The target is an HTH arsR-type domain-containing protein from Candidatus Daviesbacteria, and the sequence used may be a single domain of it. Its binding site is a largely hydrophobic helical surface, bordered by loop residues from both ends of the chain.

Target sequence: MKFKARCYRCFAALAAPARVQIVSLLQENARLSVLEIVKHFKLSQPTISHHLRYLEEAGILDSHKEGKRVYYHLSPICPEQECNIFE

Starting design, a 91-residue minibinder: EEEIDLEDLIKLFGDTFKAVAQVLDKEEGKELKKSYKEILKKNKENDPEEIMAEFIKIFGKFAKKNKDKKIVTFIFNKMFKFFNAIEKENQ

The predicted pose of the binder on its target:
């Protein structure tokens, strides 16, 4: 069975409770810094940063810098938009 | 392009149920967790595609009941589109 690796990784990234919680949090808050996200979990900052990077590499989140802080938000391509998994 | 084993996809669907179950409230999470275990037990001798279709049917009913939770709708849409793509490939 053939899929784009990105589309498989996109769905697979949602198979972890912490990552589902992060996505849910960002659905309710347009964007948040790493520290703001960490406050919602009983996980270390390095662990949360790892999850954020995983979600970003999967195409679910994007990040951007404002000043010296990095903020995360749902990717405009991903939220409730169709994934083109056969290309 | 990556080839993916159908049995790995079944595990992925089950893991997704578990992840959603842990994010939701106690009662809905317990029911969803129970559902995926029953799907696997009831269908352990079935064709992998039939098992995945059962996951989609059960999660779809759950999503309809929990339509107010954005995360549930988001995950259902991803799961449904992924499954439809699998079905098209097998026609």
């Amino acid at each position: 069975m053939k899929f784009k690796a990105r589309c498989y990784r996109c769905f697979a990234a949602l198979a972890a409770p912490a990552r589902v919680q992060i996505v849910s949090l960002l659905q309710e808050n347009a964007r948040l810094s790493v520290l703001e996200i960490v406050k919602h979990f009983k996980l270390s900052q390095p662990t949360i940063s790892h999850h954020l990077r995983y979600l970003e590499e999967a195409g679910i989140l994007d990040s951007h810098k404002e000043g010296k802080r990095v903020y995360y938000h749902l990717s405009p391509i991903c939220p409730e938009q169709e994934c083109n998994i056969f290309e | 392009e990556e080839e993916i084993d159908l049995e790995d996809l079944i595990k992925l669907f089950g893991d997704t149920f578990k992840a959603v179950a842990q994010v939701l409230d106690k009662e809905e999470g317990k029911e969803l967790k129970k559902s995926y275990k029953e799907i696997l037990k009831k269908n352990k001798e079935n064709d992998p595609e039939e098992i995945m279709a059962e996951f989609i049917k059960i999660f779809g009913k759950f999503a309809k009941k929990n339509k107010d939770k954005k995360i549930v709708t988001f995950i259902f849409n991803k799961m449904f589109k992924f499954f439809n793509a699998i079905e098209k490939e097998n026609q």

All structures and binding outcomes here are computed predictions, not measurements.

The binder initially meets the target with its N-terminal loop and helices 1 and 4. Helix 1 runs from target Y8 and F11, past A15 and P17, to V20. Helix 4 reaches from target Q27, across L14 and F11, to F3 and F86. Each candidate applies swaps in the binder to the baseline, the best design so far.

Candidate 1 combines L9->Q, A19->L, K70->H and A85->V, and is predicted to perform far worse than the baseline. No reliable bound structure emerges. The original residues touch target Y8, A15 to P17, Q27, and I85 with F86, respectively. Leucine may be too bulky for the close approach at position 19, but the swaps cannot be separated.

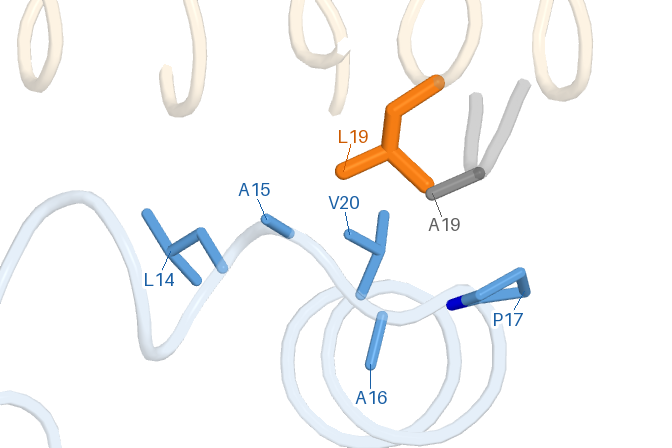
A19->L near target L14, A15, A16, P17 and V20, with the old side chain gray, the new one orange and target residues blue. These views use one predicted model apiece and draw its polar contacts as dashes; some don't hold up in repeat predictions, and the text doesn't count them.

With E1->S and L12->V, candidate 2 is expected to bind more tightly than the baseline. Binder position 1 gives up its contact with target K2. In helix 1, the shorter valine keeps target F11 and A12 but leaves Y8, while binder E2 gains backbone hydrogen bonds with target A5 and Y8. The smaller side chain may let the loop settle differently, though either swap could be responsible. Both are carried forward.

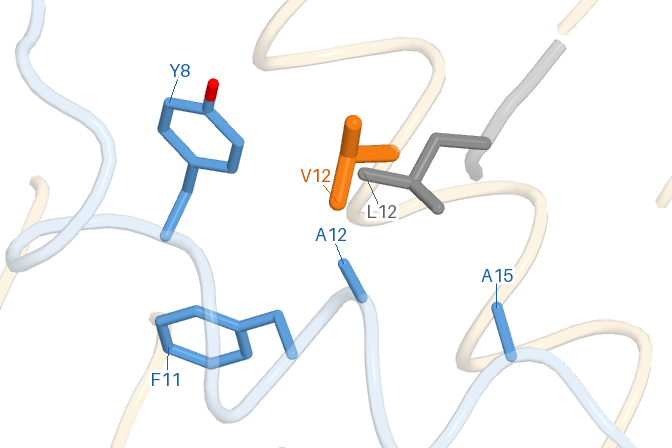
L12->V beside target Y8, F11, A12 and A15.

On making A19->V and V23->L in candidate 3, predicted binding suffers badly. Valine 19 keeps the alanine's partners and adds target V20, but leucine 23 loses target P17 and Q21 and only grazes V20. Binder T16 also loses its hydrogen bond to the target F11 backbone. The added bulk plausibly holds this end of helix 1 away from the surface.

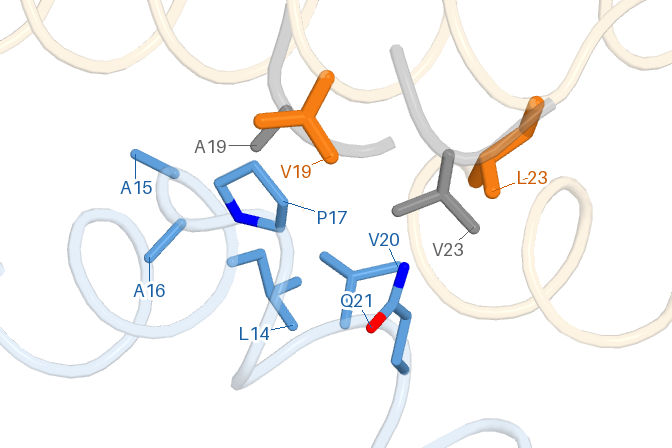
A19->V and V23->L with target L14 to P17, V20 and Q21.

Following F13->I and K70->I in candidate 4, modelled affinity decreases. In helix 1, isoleucine 13 fails to maintain the contact that phenylalanine makes with target F11. In helix 4, isoleucine 70 retains the backbone hydrogen bond to target Q27 and adds target L74. Loss of the aromatic pairing is a reasonable explanation, though it is not tested alone.

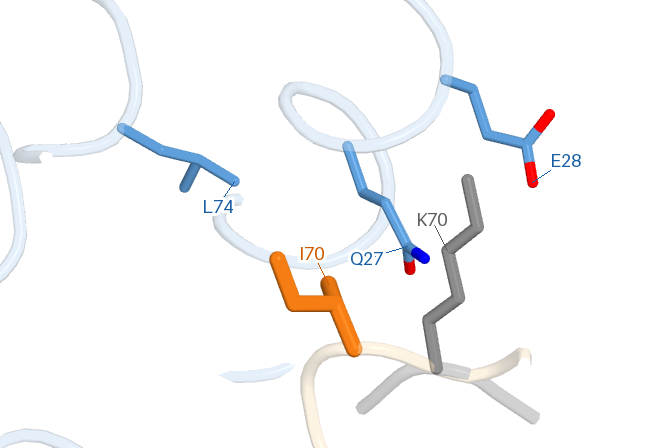
K70->I near target Q27, E28 and L74.

Candidate 5, carrying K70->H and M79->I, is predicted to perform far worse than the baseline. Both helix 4 positions keep their partners, target Q27 and F11 respectively, so the contacts do not explain the drop. One possibility is that branched isoleucine fits against the target F11 ring less easily than flexible methionine.

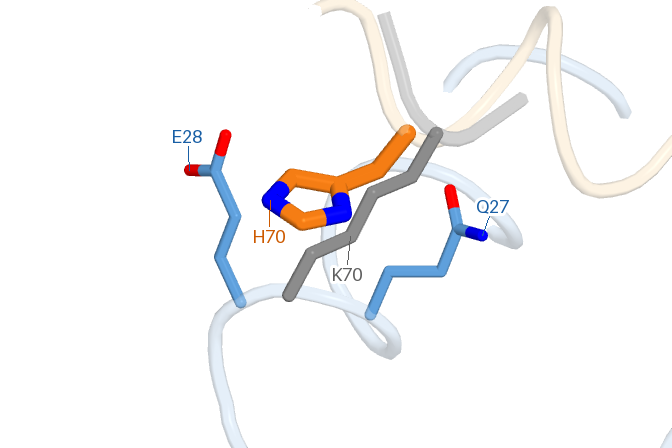
K70->H beside target Q27 and E28.

With V20->W and K78->W, candidate 6 is expected to bind much more loosely. In the baseline, binder V20 meets target V20, and binder K78 lies against target C10 and F11. The variant cannot be placed on the target with confidence, which suggests that at least one of the large indole rings has no room.

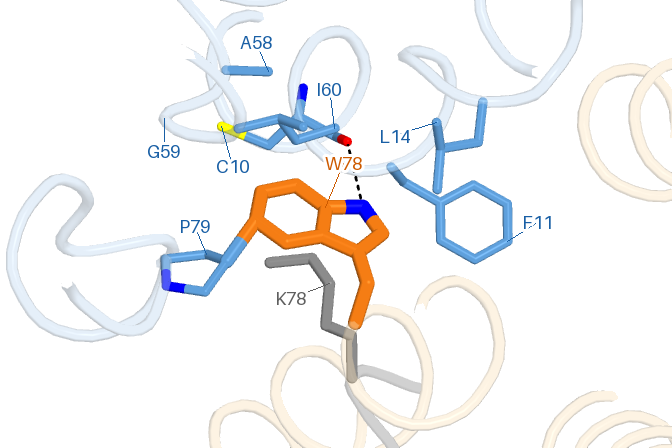
K78->W among target C10, F11, L14, I60 and P79.

When candidate 7 introduces F82->M and I86->V, predicted binding suffers. Late in helix 4, binder F82 touches target F3, C7, C83 and I85, bridging the two ends of the target chain, whereas methionine reaches only F11. Valine 86 keeps target M1 and F3 but loses I85. The smaller pair appears to underfill this hydrophobic patch.

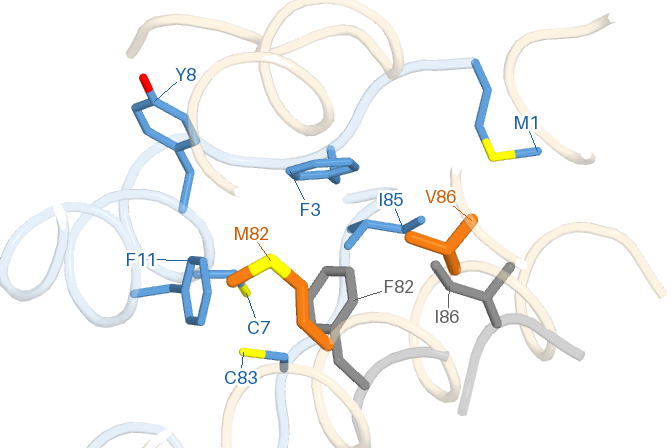
F82->M and I86->V with target M1, F3, C7, F11, C83 and I85.

After L6->E, F74->E, K78->A and E89->Q in candidate 8, computed affinity decreases sharply. Position 74 trades hydrophobic contact with target L14 for a hydrogen bond to Q27, and alanine 78 no longer reaches target C10. Position 6 moves from target F3 to M1, and position 89 releases target F86. Placing carboxylates where nonpolar side chains cover the target is probably costly, since they must shed water to fit.

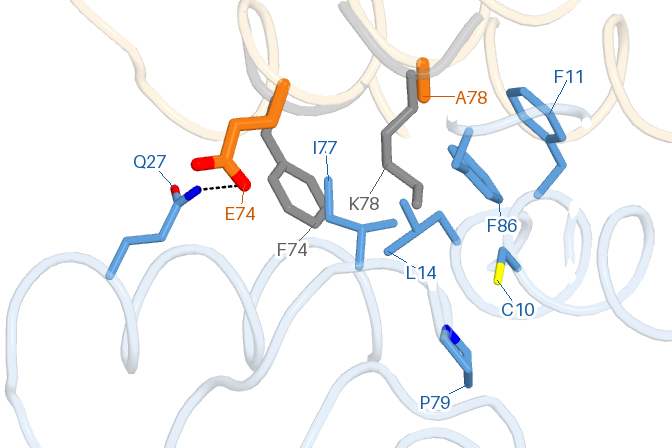
K78->A and F74->E near target C10, F11, L14 and Q27.

Candidate 9, with E2->P and D5->E, is predicted to perform on par with the baseline and is not adopted. Proline, which has no backbone NH, loses the hydrogen bonds of binder E2 to target A5 and Y8. Position 5 loses its marginal contact with target M1 to F3. These loop interactions therefore seem to contribute little.

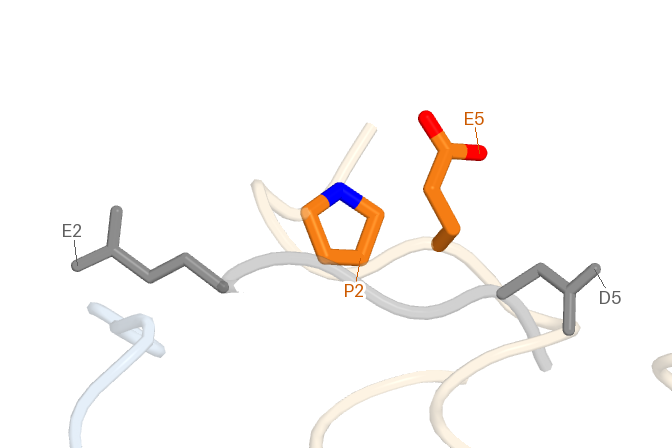
E2->P and D5->E, with the old binder laid onto the new pose and no target residue close enough to draw.

With I4->V, L9->Y, Q22->I and K70->L, candidate 10 is expected to bind about as tightly as the baseline, which stays. Valine 4 adds contact with target F3 and A5. Tyrosine 9 extends to target C7 and F11 and hydrogen bonds to the backbone of K4 and Y8. Isoleucine 22 rests on target P17, and leucine 70 holds target Q27. Losses elsewhere, including binder F82 against target C7, may offset the gains.

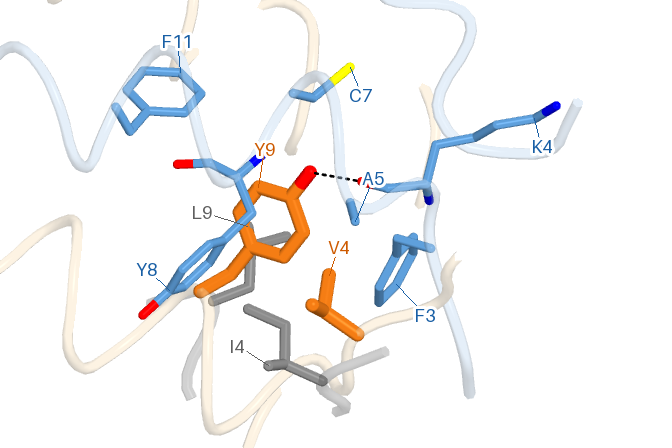
I4->V and L9->Y with target F3, K4, A5, C7, Y8 and F11.

On making D5->T and I86->A in candidate 11, predicted binding is essentially unaffected, and neither swap is kept. Position 5 remains peripheral. Alanine 86 loses target M1 and F3, while binder E3 gains a salt bridge with target K2. Tolerance of so small a residue at 86 suggests that F82->M is the more damaging swap in candidate 7.

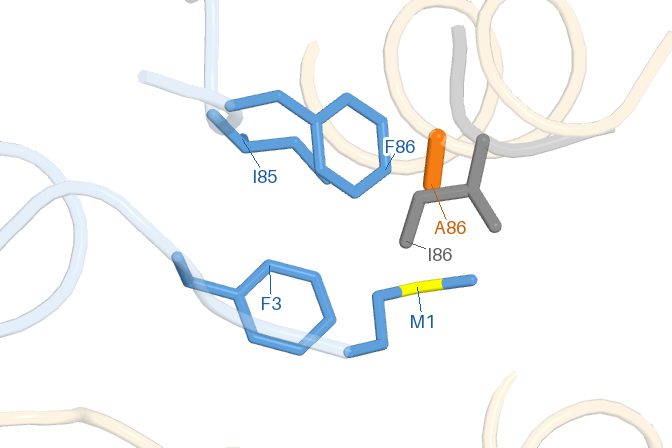
I86->A near target M1, F3, I85 and F86.

Following K70->F and I75->L in candidate 12, modelled affinity decreases. Phenylalanine 70 adds target V23 and L74, and leucine 75 adds target F11 to L14. However, binder I71 loses its backbone hydrogen bond to target Q27, while binder D68 gains one. The new packing may displace the start of helix 4, and extra hydrophobic contact evidently guarantees nothing.

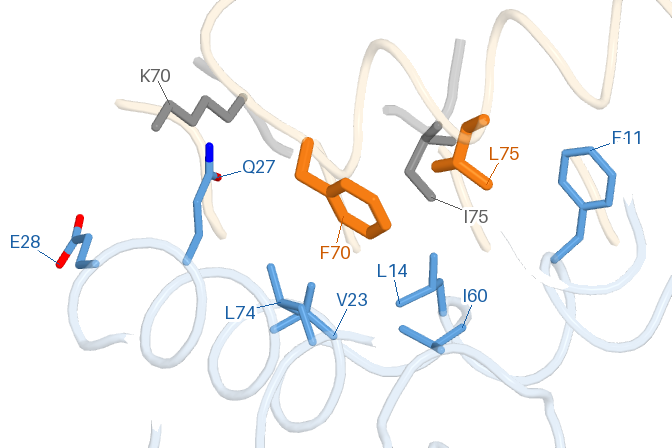
K70->F and I75->L among target F11, L14, V23, Q27 and L74.

Candidate 13, carrying L9->K and F74->Y, is predicted to perform on par with the baseline and is set aside. Lysine 9 leaves target F3 and Y8 and sits near the like charge of target K4. Tyrosine 74 keeps target L14 and adds V23 and I60. A penalty and a benefit may cancel, although the binder also shifts on the target, which clouds that reading.

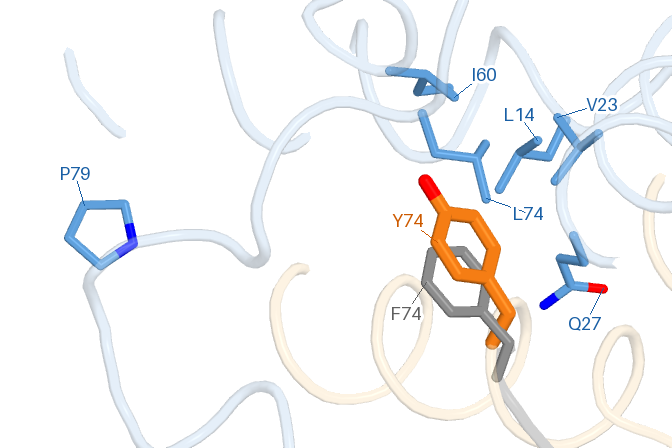
F74->Y beside target L14, V23, Q27 and I60.

With I4->V, D5->T, L9->M and E89->Q, candidate 14 is expected to bind more tightly. Methionine 9 keeps target F3 and Y8 and reaches C7 and F11, as a long, flexible chain can among aromatic rings. Valine 4 preserves the backbone pairing with target F3 and nestles against F3, A5 and Y8. Contacts at 5 and 89 hardly change, and binder E3 forms a salt bridge with target K2. Better packing around target Y8 is a plausible cause, but no swap is isolated. All four enter the baseline.

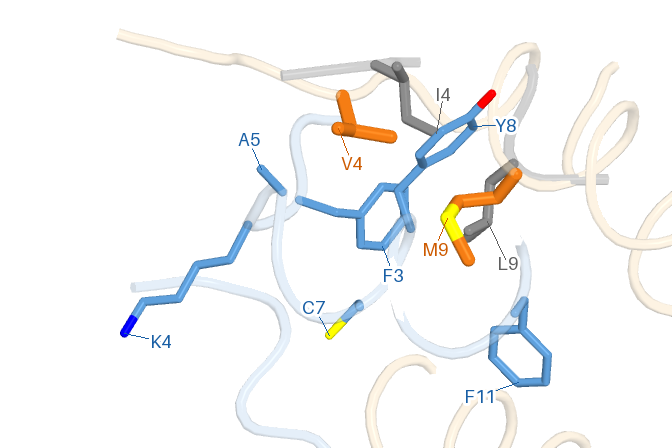
I4->V and L9->M with target F3, K4, A5, C7, Y8 and F11.

When candidate 15 introduces A19->G, K81->E, K88->Q and Q89->E, predicted binding suffers heavily. Glycine removes the methyl group that sits against target A15, A16 and P17, leaving only glancing contacts, and may also destabilize helix 1. Position 81 loses its hydrogen bond to the target P79 backbone and brings a negative charge beside target E80. Either could account for the loss, whereas contacts at 88 and 89 change little.

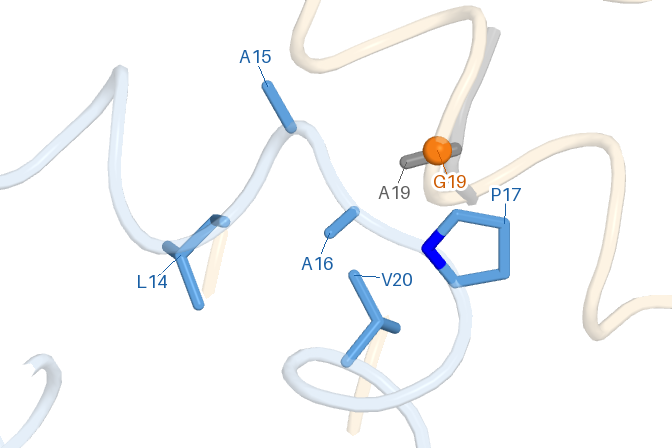
A19->G near target L14, A15, A16, P17 and V20.

After T5->M, Q22->A, E49->L and F82->L in candidate 16, computed affinity decreases. Leucine 82 leaves target F3 and I85 for C7 and F11, resembling the earlier methionine and again suggesting that the ring is needed to span this patch. Methionine 5 picks up target K2, alanine 22 still meets target P17, and position 49 in helix 3 loses only a faint contact with target M1.

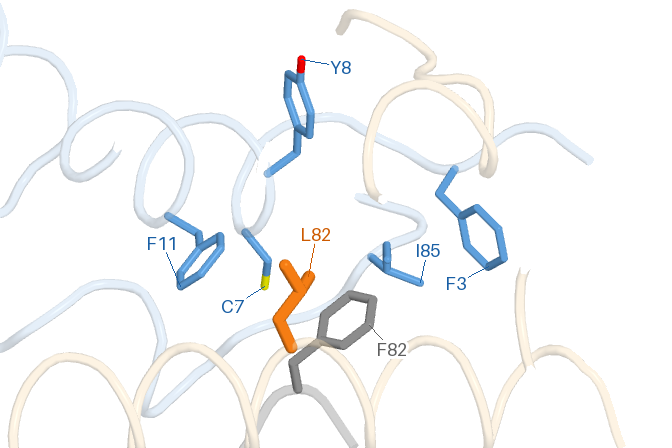
F82->L among target F3, C7, Y8, F11 and I85.

Candidate 17, with M9->L and K78->V, is predicted to perform worse than the baseline. Restoring leucine 9 forfeits target C7 and F11, and binder V4 loses its backbone pairing with target F3. Valine 78 keeps target F11 but exchanges C10 for L14. The result fits a benefit from long, unbranched side chains here, without showing which position matters more.

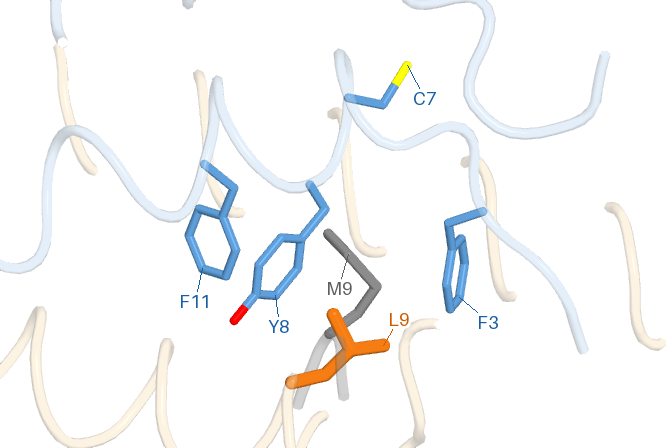
M9->L beside target F3, C7, Y8 and F11.

With T5->Y, M9->I, F13->Y and F74->D, candidate 18 is expected to bind far more loosely. Isoleucine 9 retains only target F3. Aspartate 74 abandons target V23 and C78 for a hydrogen bond to Q27, as glutamate also forms in candidate 8. Tyrosine 13 still touches target F11 and position 5 stays marginal, so lost hydrophobic packing at 9 and 74 is the likelier cause.

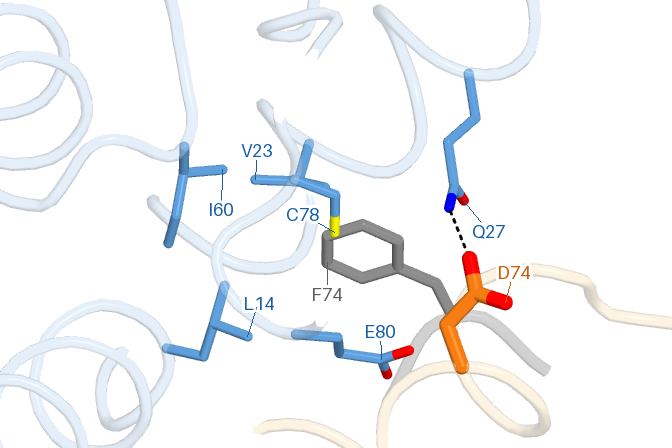
F74->D near target L14, V23, Q27, I60, C78 and E80.

On making E2->V and T16->V in candidate 19, predicted binding improves. In helix 1, threonine 16 hydrogen bonds to the target F11 backbone and touches L14. Valine, similar in shape but with a methyl for the hydroxyl, lies against target F11, L14 and A15. Position 2 makes only slight contact before and after, so the gain probably comes from a better nonpolar match at 16, though the swaps are not tested apart. Both are kept.

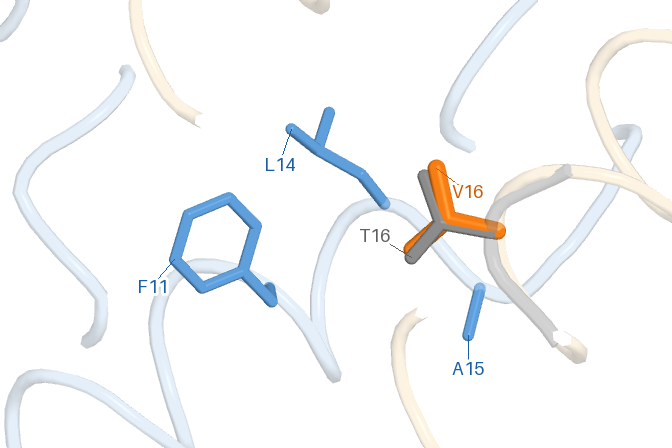
T16->V with target F11, L14 and A15.

Candidate 19 is the best design overall, with a confidently modelled interface and far better predicted binding than the start. It carries E1->S, E2->V, I4->V, D5->T, L9->M, L12->V, T16->V and E89->Q.

Final design: SVEVTLEDMIKVFGDVFKAVAQVLDKEEGKELKKSYKEILKKNKENDPEEIMAEFIKIFGKFAKKNKDKKIVTFIFNKMFKFFNAIEKQNQ

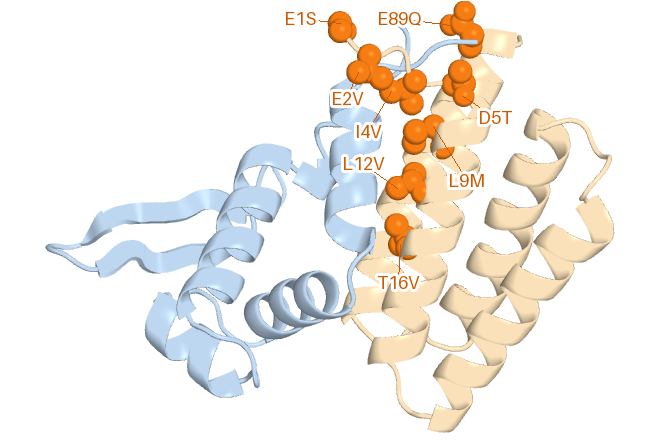
The final complex, with the target pale blue, the binder pale orange and side chains that differ from the start as orange spheres.

The predictions favor a binder that surrounds target F11 and covers the neighboring F3, Y8 and L14 with closely fitted, mostly nonpolar side chains. Because every candidate combines swaps, preferences at single positions remain inferences. In the binder's loop, V4 pairs with the target backbone. Along helix 1, the favored pattern is flexible methionine at 9, compact valines at 12, 16 and 23, phenylalanine at 13 and alanine at 19. Along helix 4, it is an aromatic ring at 74, lysine at 78, methionine at 79 and phenylalanine at 82, with the backbone at 70 and 71 hydrogen bonded to target Q27. Binder positions 2, 5 and 86 appear more forgiving. The predictions disfavor acidic residues at 74, larger or smaller residues at 19, tryptophans at 20 and 78 together, shorter side chains at 78, and removal of the rings at 13 and 82.